Designing a minibinder against the replicative helicase inhibitor G39P N-terminal domain-containing protein of Agrococcus pavilionensis

Target sequence: MRDSEMAKLLAVAATVDNRIVTREMVGGWMGAIGHLDYEASVRALHEHRRSSTEYLQPAHIAALVRDEAWSERGLPPAAEREAFEAFVSFTGELRDVAAAHWNDPEWRAERLDRARHEHHERAIEGSA

Starting binder: MSDREFQALYHAFKLLIKQGVPLSEADDDRIERIVREEAAANPDLSPRETAERVVRRFRRARQ

Folding the sequences together gives this model.
């Protein structure tokens, strides 16, 4: 995101919360979230306004941009990330493959069963 | 860019957003250039007054 785009983003925020925008604020926000895409950040700002009464902070935009990117790839919502990471770790599935099938409980159950059998077989071999 | 120029730029963006004017990346550069020109030509105007002139000039040039 360019400095001018950050100034625009903060101008959008100020239409609602009447914040005073300074060059120093742009610099601080650029340090926190300047690596994010401008259009994605604007969508995140609007989503924050629909879903929260909290005063807008850079972290809110970062979280919502990240959640949108996950949703577009079929990845799980933030609340399910710990379970998703545990599944990937246990099964050894590629993250993109697991993401594509995360909403398929039969697929997940089959892969968990396969992984359990593989772990059991390795434990038997190690004791032999 | 000076603090006065920055404030004029910010207010110009705010006005254009409120007016529903879509802005491309090229438009941002053009608006910044107009801000610098108007601020230099009219140093006694407030940043808000400068921004109003910037918006009028920018919109007129697009027509």
């Amino acid at each position: 995101m360019r400095d001018s785009e950050m100034a625009k983003l903060l101008a959008v925020a100020a239409t609602v919360d009447n914040r005073i925008v300074t060059r120093e604020m742009v610099g601080g926000w650029m340090g926190a979230i300047g690596h994010l895409d401008y259009e994605a950040s604007v969508r995140a700002l609007h989503e924050h306004r629909r879903s929260s009464t909290e005063y807008l902070q850079p972290a809110h935009i970062a979280a919502l941009v990240r959640d949108e990117a996950w949703s577009e790839r079929g990845l799980p919502p933030a609340a399910e990330r710990e379970a998703f990471e545990a599944f990937v770790s246990f099964t050894g599935e590629l993250r993109d493959v697991a993401a594509a099938h995360w909403n398929d409980p039969e697929w997940r159950a089959e892969r968990l069963d396969r992984a359990r059998h593989e772990h059991h077989e390795r434990a038997i071999e190690g004791s032999a | 860019m000076s603090d006065r120029e920055f404030q004029a730029l910010y207010h110009a963006f705010k006005l254009l957003i409120k007016q529903g004017v879509p802005l491309s990346e090229a438009d941002d550069d053009r608006i910044e250039r107009i801000v610098r020109e108007e601020a230099a030509a009219n140093p006694d105007l407030s940043p808000r007054e400068t921004a109003e002139r910037v918006v009028r000039r920018f919109r007129r040039a697009r027509q």

All structures and outcomes here are model predictions, untested by experiment.

1. How does predicted affinity change with the binder substitutions F13L and E25K? Prediction: It holds about steady, and the starting design stays. In helix 1, leucine keeps phenylalanine's contacts with target A7 and K8 but loses S4. In the loop, K25 gives up a salt bridge to target R2 and lies against target E5, while the backbone of binder L23 gains a hydrogen bond to target K8. The gains and losses may offset each other.

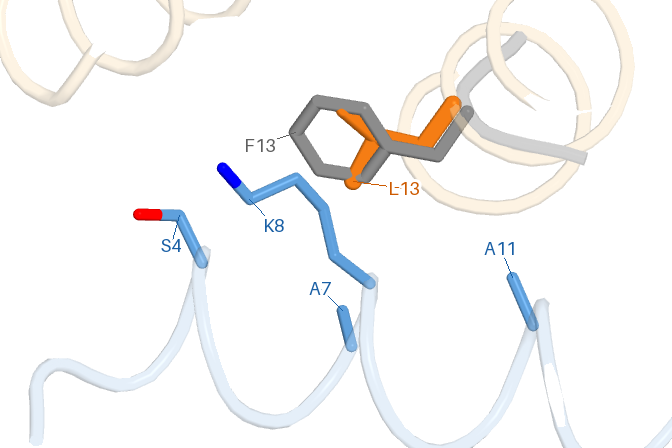
F13L beside target S4, A7, K8 and A11, with the old side chain gray, the new one orange and target residues blue. In every panel, a dashed line is a polar contact in that particular model; some don't hold up in repeat predictions, and the text doesn't count them.

2. Would the D3P, F13G candidate be preferred over the best design so far? Prediction: No, it is expected to bind far worse, and it has no reliable modelled placement. Binder D3 loses the charge that pairs with target R23, and F13 loses the ring that covers target S4, A7 and K8. Proline and glycine may also unsettle helix 1.

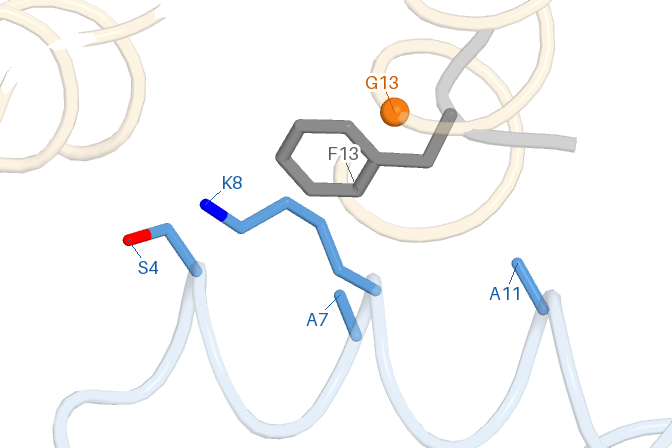
F13G with target S4, A7, K8 and A11.

3. Would F6Q with K14M be a step backward for this binder? Prediction: Yes, a large one in computed binding, with no dependable bound structure. In the starting design, F6 rests against target V21, T22, R23 and V26, and K14 against target A14. Polar glutamine may be a poor partner for the valines, though its effect cannot be separated from that of K14M.

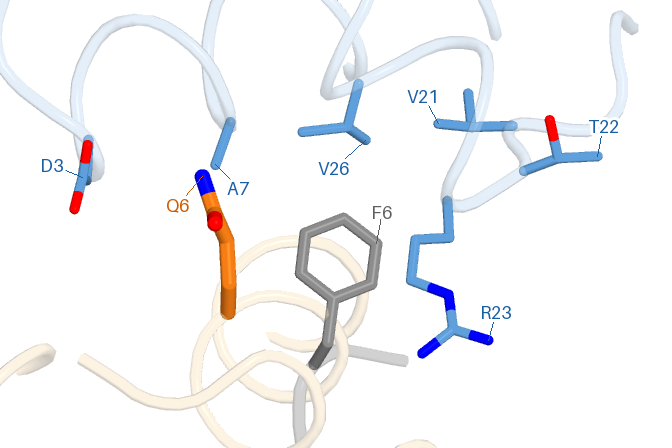
F6Q among target D3, A7, V21, T22, R23 and V26.

4. For the F13D, K14V candidate, what is the direction of any change in binding? Prediction: Sharply downward, and the modelled position on the target becomes uncertain. Aspartate puts a charge where the F13 ring meets target S4, A7 and K8, while valine shortens the side chain that reaches target A14. Both are also mediocre helix formers, which may add to the cost.

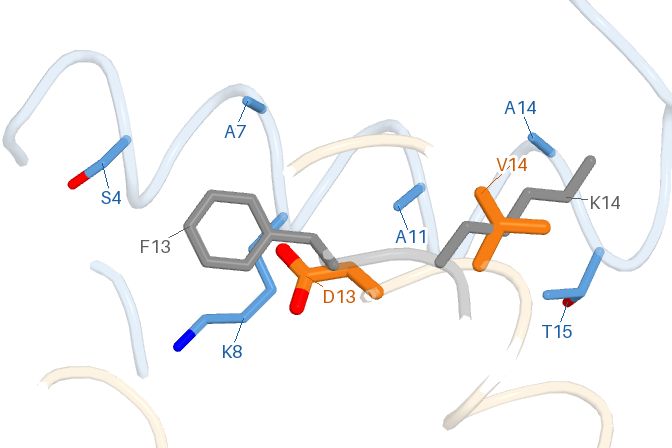
F13D and K14V opposite target S4, A7, K8, A11, A14 and T15.

5. In which direction do M1Q and Y10G push binding? Prediction: Nowhere much; computed binding stays put, and neither is kept. Q1 preserves the backbone hydrogen bond to target R23. Glycine only grazes target A11 and V21, where tyrosine sits snugly. Binder D3 trades its salt bridge with target R23 for a hydrogen bond to that residue's backbone, and binder Q7 trades its hydrogen bond to target V21 for contact with I20. The tyrosine ring appears dispensable in this setting.

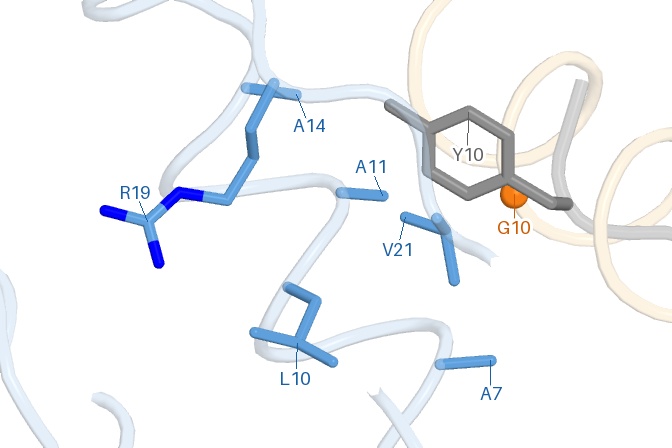
Y10G facing target A7, L10, A11, A14, R19 and V21.

6. Would a candidate carrying F13G and K14A be favored over the best design so far? Prediction: No, the existing design is expected to bind far better, and no credible complex emerges for the candidate. Both substitutions trim helix 1 side chains, removing the ring against target S4, A7 and K8 and the chain against target A14. Since leucine is tolerated at position 13 while glycine and aspartate accompany large losses, this site probably needs hydrophobic bulk.

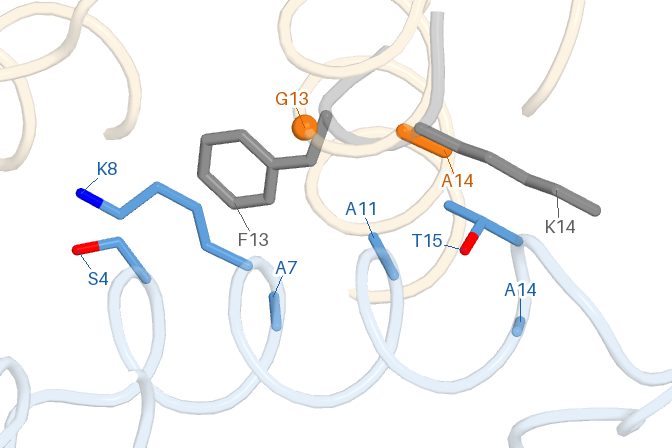
F13G and K14A with target S4, A7, K8, A11, A14 and T15.

7. Would L9T with L23P set this binder back? Prediction: No, predicted binding takes a step forward, and both substitutions are carried on. Neither leucine nor threonine at position 9 holds a consistent target contact here. In the loop, L23 leans on target K8, whereas P23 meets target V12 and hydrogen-bonds to K8 through its backbone. The backbone of binder A26 also bonds to K8, I17 reaches target T15, and D28 pairs with target R2. Proline may stiffen the loop in a shape that suits the lysine, but L9T could contribute too.

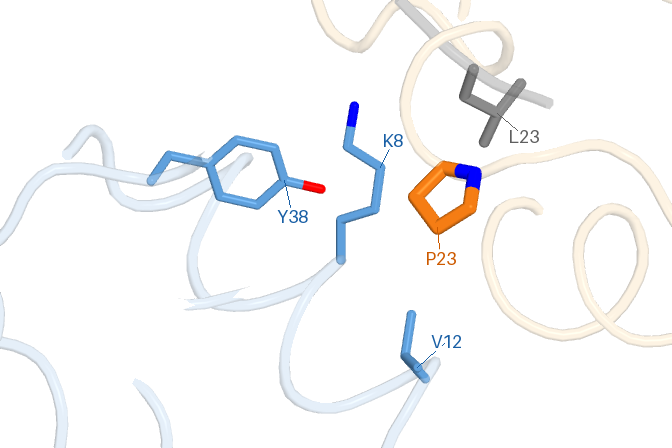
L23P near target K8, V12 and Y38, with the old binder laid onto the new pose.

8. For S2E with A26W, which way does binding move, if at all? Prediction: Steeply downward, with no trustworthy modelled pose. Binder S2 only brushes target R23, while A26 supplies a backbone hydrogen bond to target K8. A bulky tryptophan might disturb that loop geometry, although the added charge at position 2 cannot be ruled out.

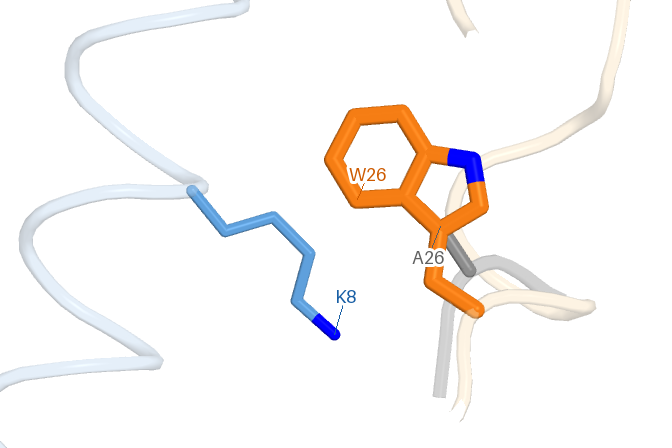
A26W beside target K8.

9. Which way do F6I and E32K push binding? Prediction: Far downward, and the computed complex is too uncertain to interpret. Binder F6 lies against target T22, R23 and V26, and β-branched isoleucine may fit badly in place of a flat ring. E32K reverses a charge in helix 2, at a position that only skims target S4.

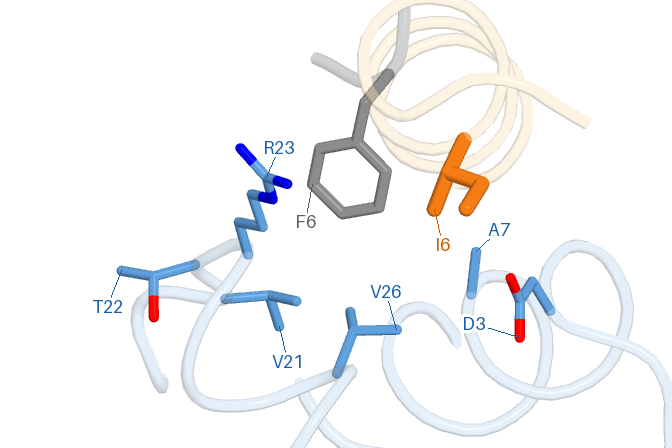
F6I with target D3, A7, V21, T22, R23 and V26.

10. What happens to predicted affinity with Y10A and K14Q? Prediction: It falls. Binder A10 keeps contact with target V21 but loses A11, while Q14 touches target A11 as well as A14, and F6 gains target A7. These contacts do not clearly explain the decline. The earlier tolerance of Y10G casts some suspicion on K14Q, but that result comes from a different background.

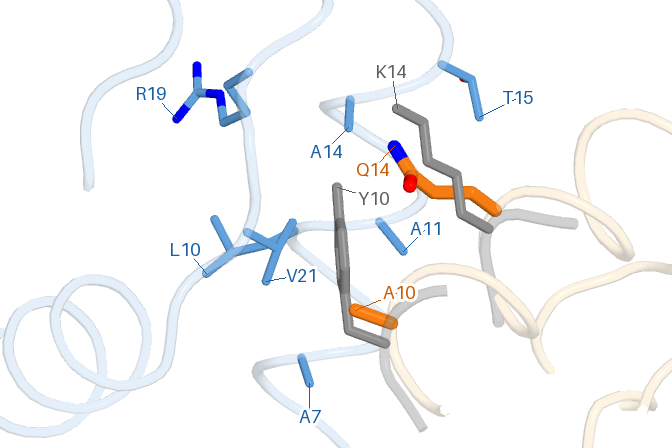
Y10A and K14Q facing target L10, A11, A14, T15 and V21.

11. Would the M1P, F6A candidate be preferred for engaging the target? Prediction: No, the best design so far is expected to bind much better, and the candidate cannot be placed with confidence. Alanine removes the ring that meets target T22, R23 and V26, a likely source of the loss. Proline also constrains the backbone at position 1, which otherwise hydrogen-bonds to target R23.

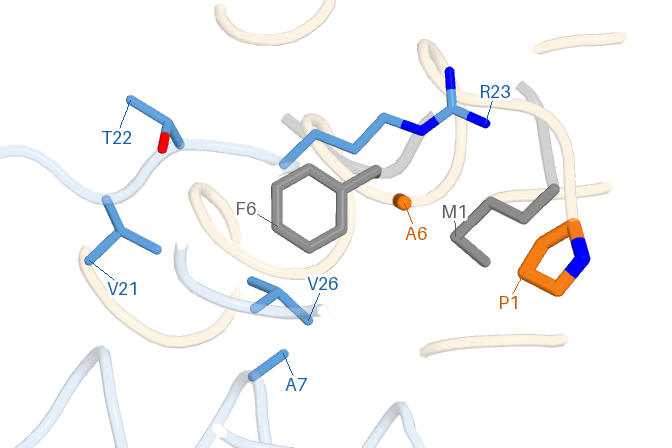
F6A and M1P near target A7, V21, T22, R23 and V26.

12. Would F6L with D28N be a step backward? Prediction: Yes, predicted binding worsens greatly, leaving no well-defined docking position. Leucine keeps position 6 hydrophobic but offers less surface to target T22, R23 and V26. In helix 2, D28 forms a salt bridge with target R2 and a hydrogen bond with S4, while sitting near the like charge of E5. Neutral asparagine would remove both the salt bridge and the repulsion, so its share is unclear.

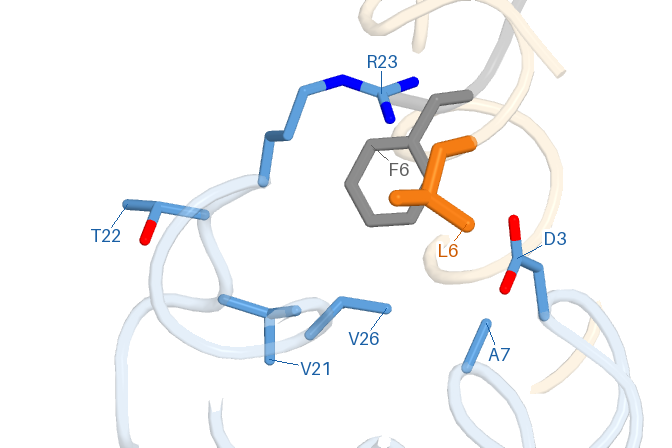
F6L among target D3, A7, V21, T22, R23 and V26.

13. For the S2L, F6S candidate, what direction does any change in binding take? Prediction: Downward; computed binding deteriorates severely, with no convincing bound arrangement. Binder S2 has only a glancing contact with target R23. The likelier cause is that small, polar serine cannot replace the F6 ring against target T22, R23 and V26.

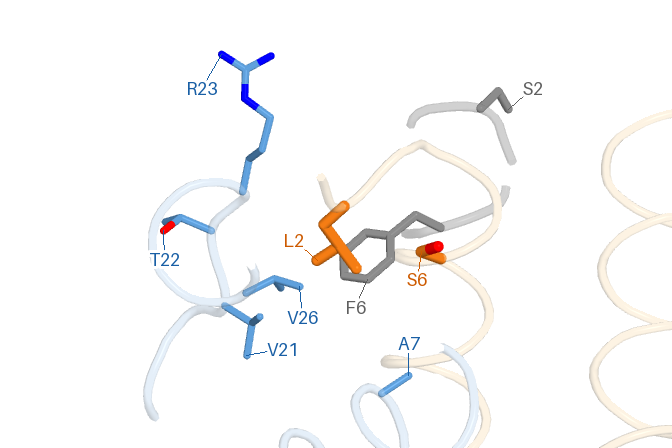
F6S and S2L beside target A7, V21, T22, R23 and V26.

14. In which direction do F6L and E32K move binding? Prediction: Downward in the model. Binder L6 holds on to target V26 but loses T22 and R23, while K32 settles more closely against target S4 than glutamate does. The loss is milder than in candidate 9, which differs only in having isoleucine at position 6. Leucine thus seems the better of those two, perhaps because it branches farther from the backbone and suits a helix.

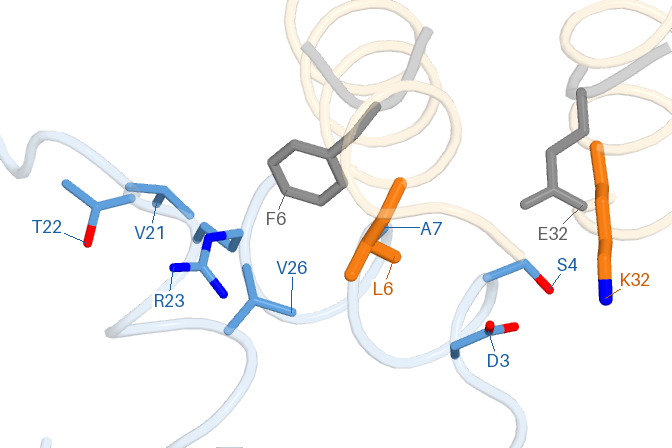
F6L and E32K with target D3, S4, A7, V21, T22, R23 and V26.

15. What change in predicted affinity results from D28P and D29G? Prediction: It rises, and both substitutions are kept. Each aspartate gives up a salt bridge to target R2. P28 instead nestles against target S4, E5 and K8, while G29 makes only faint contact. Binder M1 shifts from target R23 to target D3 and S4, and F6 leaves target T22 and R23. Relief of repulsion from E5 and a proline near the start of helix 2 may outweigh the lost ion pairs, though neither substitution is tested alone.

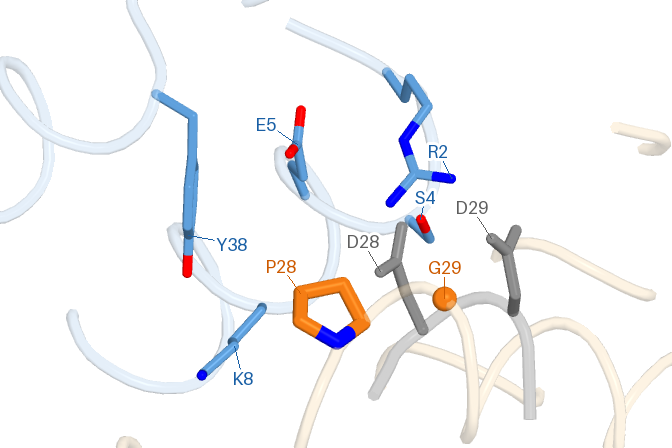
D28P and D29G near target R2, S4, E5, K8 and Y38.

16. Would the Q7F, A26L candidate be preferred over the best design so far? Prediction: Yes, it is expected to bind better, and both changes go forward. Q7 scarcely reaches target V21, whereas F7 spreads across V21, T22, R23 and V26, including surface that F6 has vacated. Binder D3 gains a salt bridge with target R23, and L26 retains the backbone hydrogen bond to target K8. The new aromatic packing is the most plausible explanation, although a contribution from leucine remains possible.

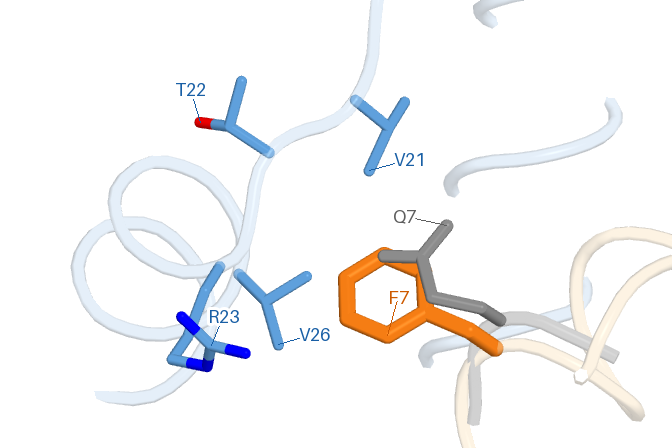
Q7F with target V21, T22, R23 and V26.

17. Would K18R with G29S be a setback? Prediction: No, modelled binding more or less stands still, and neither is adopted. At the end of helix 1, K18 rests on target T15, while arginine only brushes T15 and N18. Binder S29 stays at the fringe of the interface, as glycine does. These positions seem to tolerate modest changes.

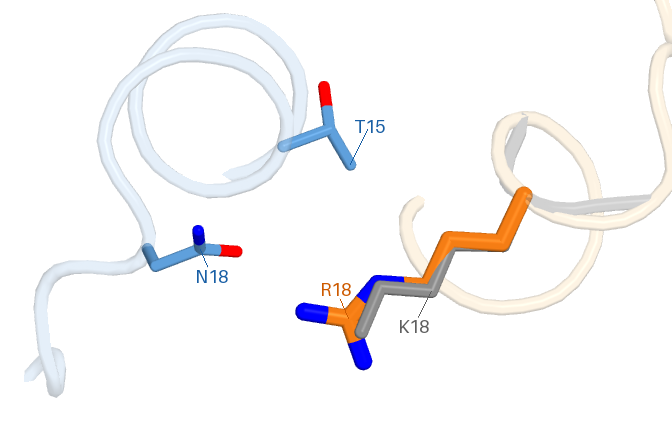
K18R beside target T15 and N18.

18. For F7M with E32T, what is the direction of any shift in binding? Prediction: Downward; computed binding weakens. Methionine makes only light contact with target V21 and V26, where phenylalanine covers those residues plus T22 and R23. The shorter T32 loses glutamate's hydrogen bond to target S4, and binder T9 also loses touch with S4. Either weakened patch could account for the decline.

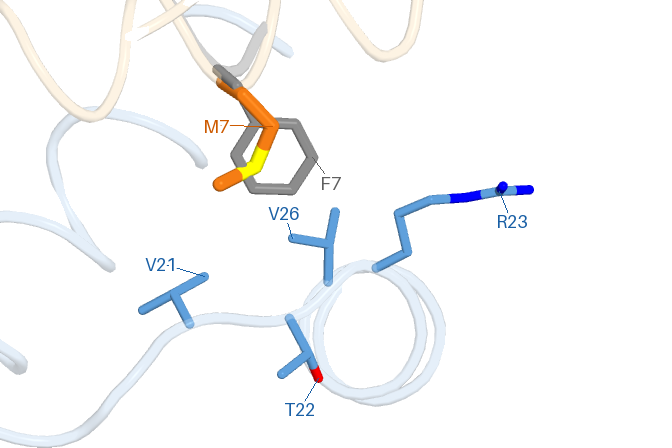
F7M facing target V21, T22, R23 and V26.

19. Where do F6L and L26Q push binding? Prediction: Downward, according to the model. By now F6 sits against target D3, M6, A7 and V26, and leucine retains only D3 and V26. Binder F7 also loses target V26, F13 loses target A7, and M1 loses its hydrogen bond to target D3. Q26 preserves the backbone bond to target K8, which suggests that the smaller side chain at position 6 is the main cost.

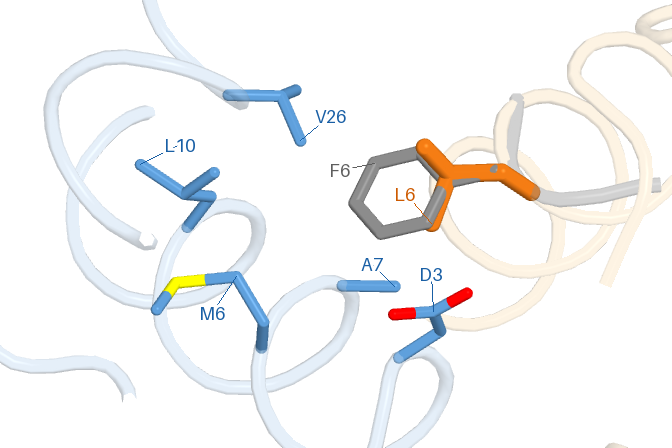
F6L among target D3, M6, A7, L10 and V26.

The best design overall is candidate 16, which carries Q7F, L9T, L23P, A26L, D28P and D29G. It has a confidently modelled interface and is predicted to bind far better than the starting design.

Final binder: MSDREFFATYHAFKLLIKQGVPPSELDPGRIERIVREEAAANPDLSPRETAERVVRRFRRARQ

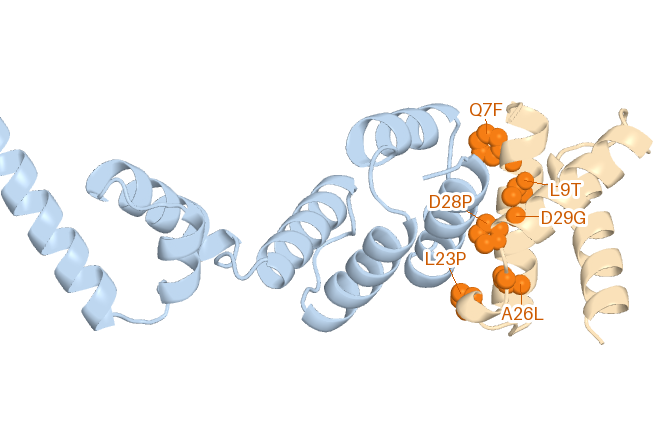
The final complex, with the target pale blue, the binder pale orange and side chains that differ from the start as orange spheres.

Against this target, the predictions favor a broad hydrophobic face on binder helix 1. Phenylalanine is preferred at position 6, against target D3, M6, A7 and V26, and at position 7, against target V21, T22, R23 and V26. Position 13 appears to need phenylalanine or leucine over target A7 and K8. Binder I17 extends this face to target A11, V12 and T15, and binder D3 adds a salt bridge to target R23. The Y10 ring seems less essential than its contacts suggest.

Beyond that helix, the predictions favor a loop that offers backbone hydrogen bonds to target K8 from positions 23 and 26, with proline at 23. They also favor proline at 28 and a small neutral residue at 29 over two aspartates, with E32 retained to hydrogen-bond with target S4. They argue against replacing F6 or F7, putting glycine or aspartate at 13 and, more tentatively, replacing K14 or placing tryptophan at 26. Because the substitutions come in pairs, these single-position preferences remain inferences.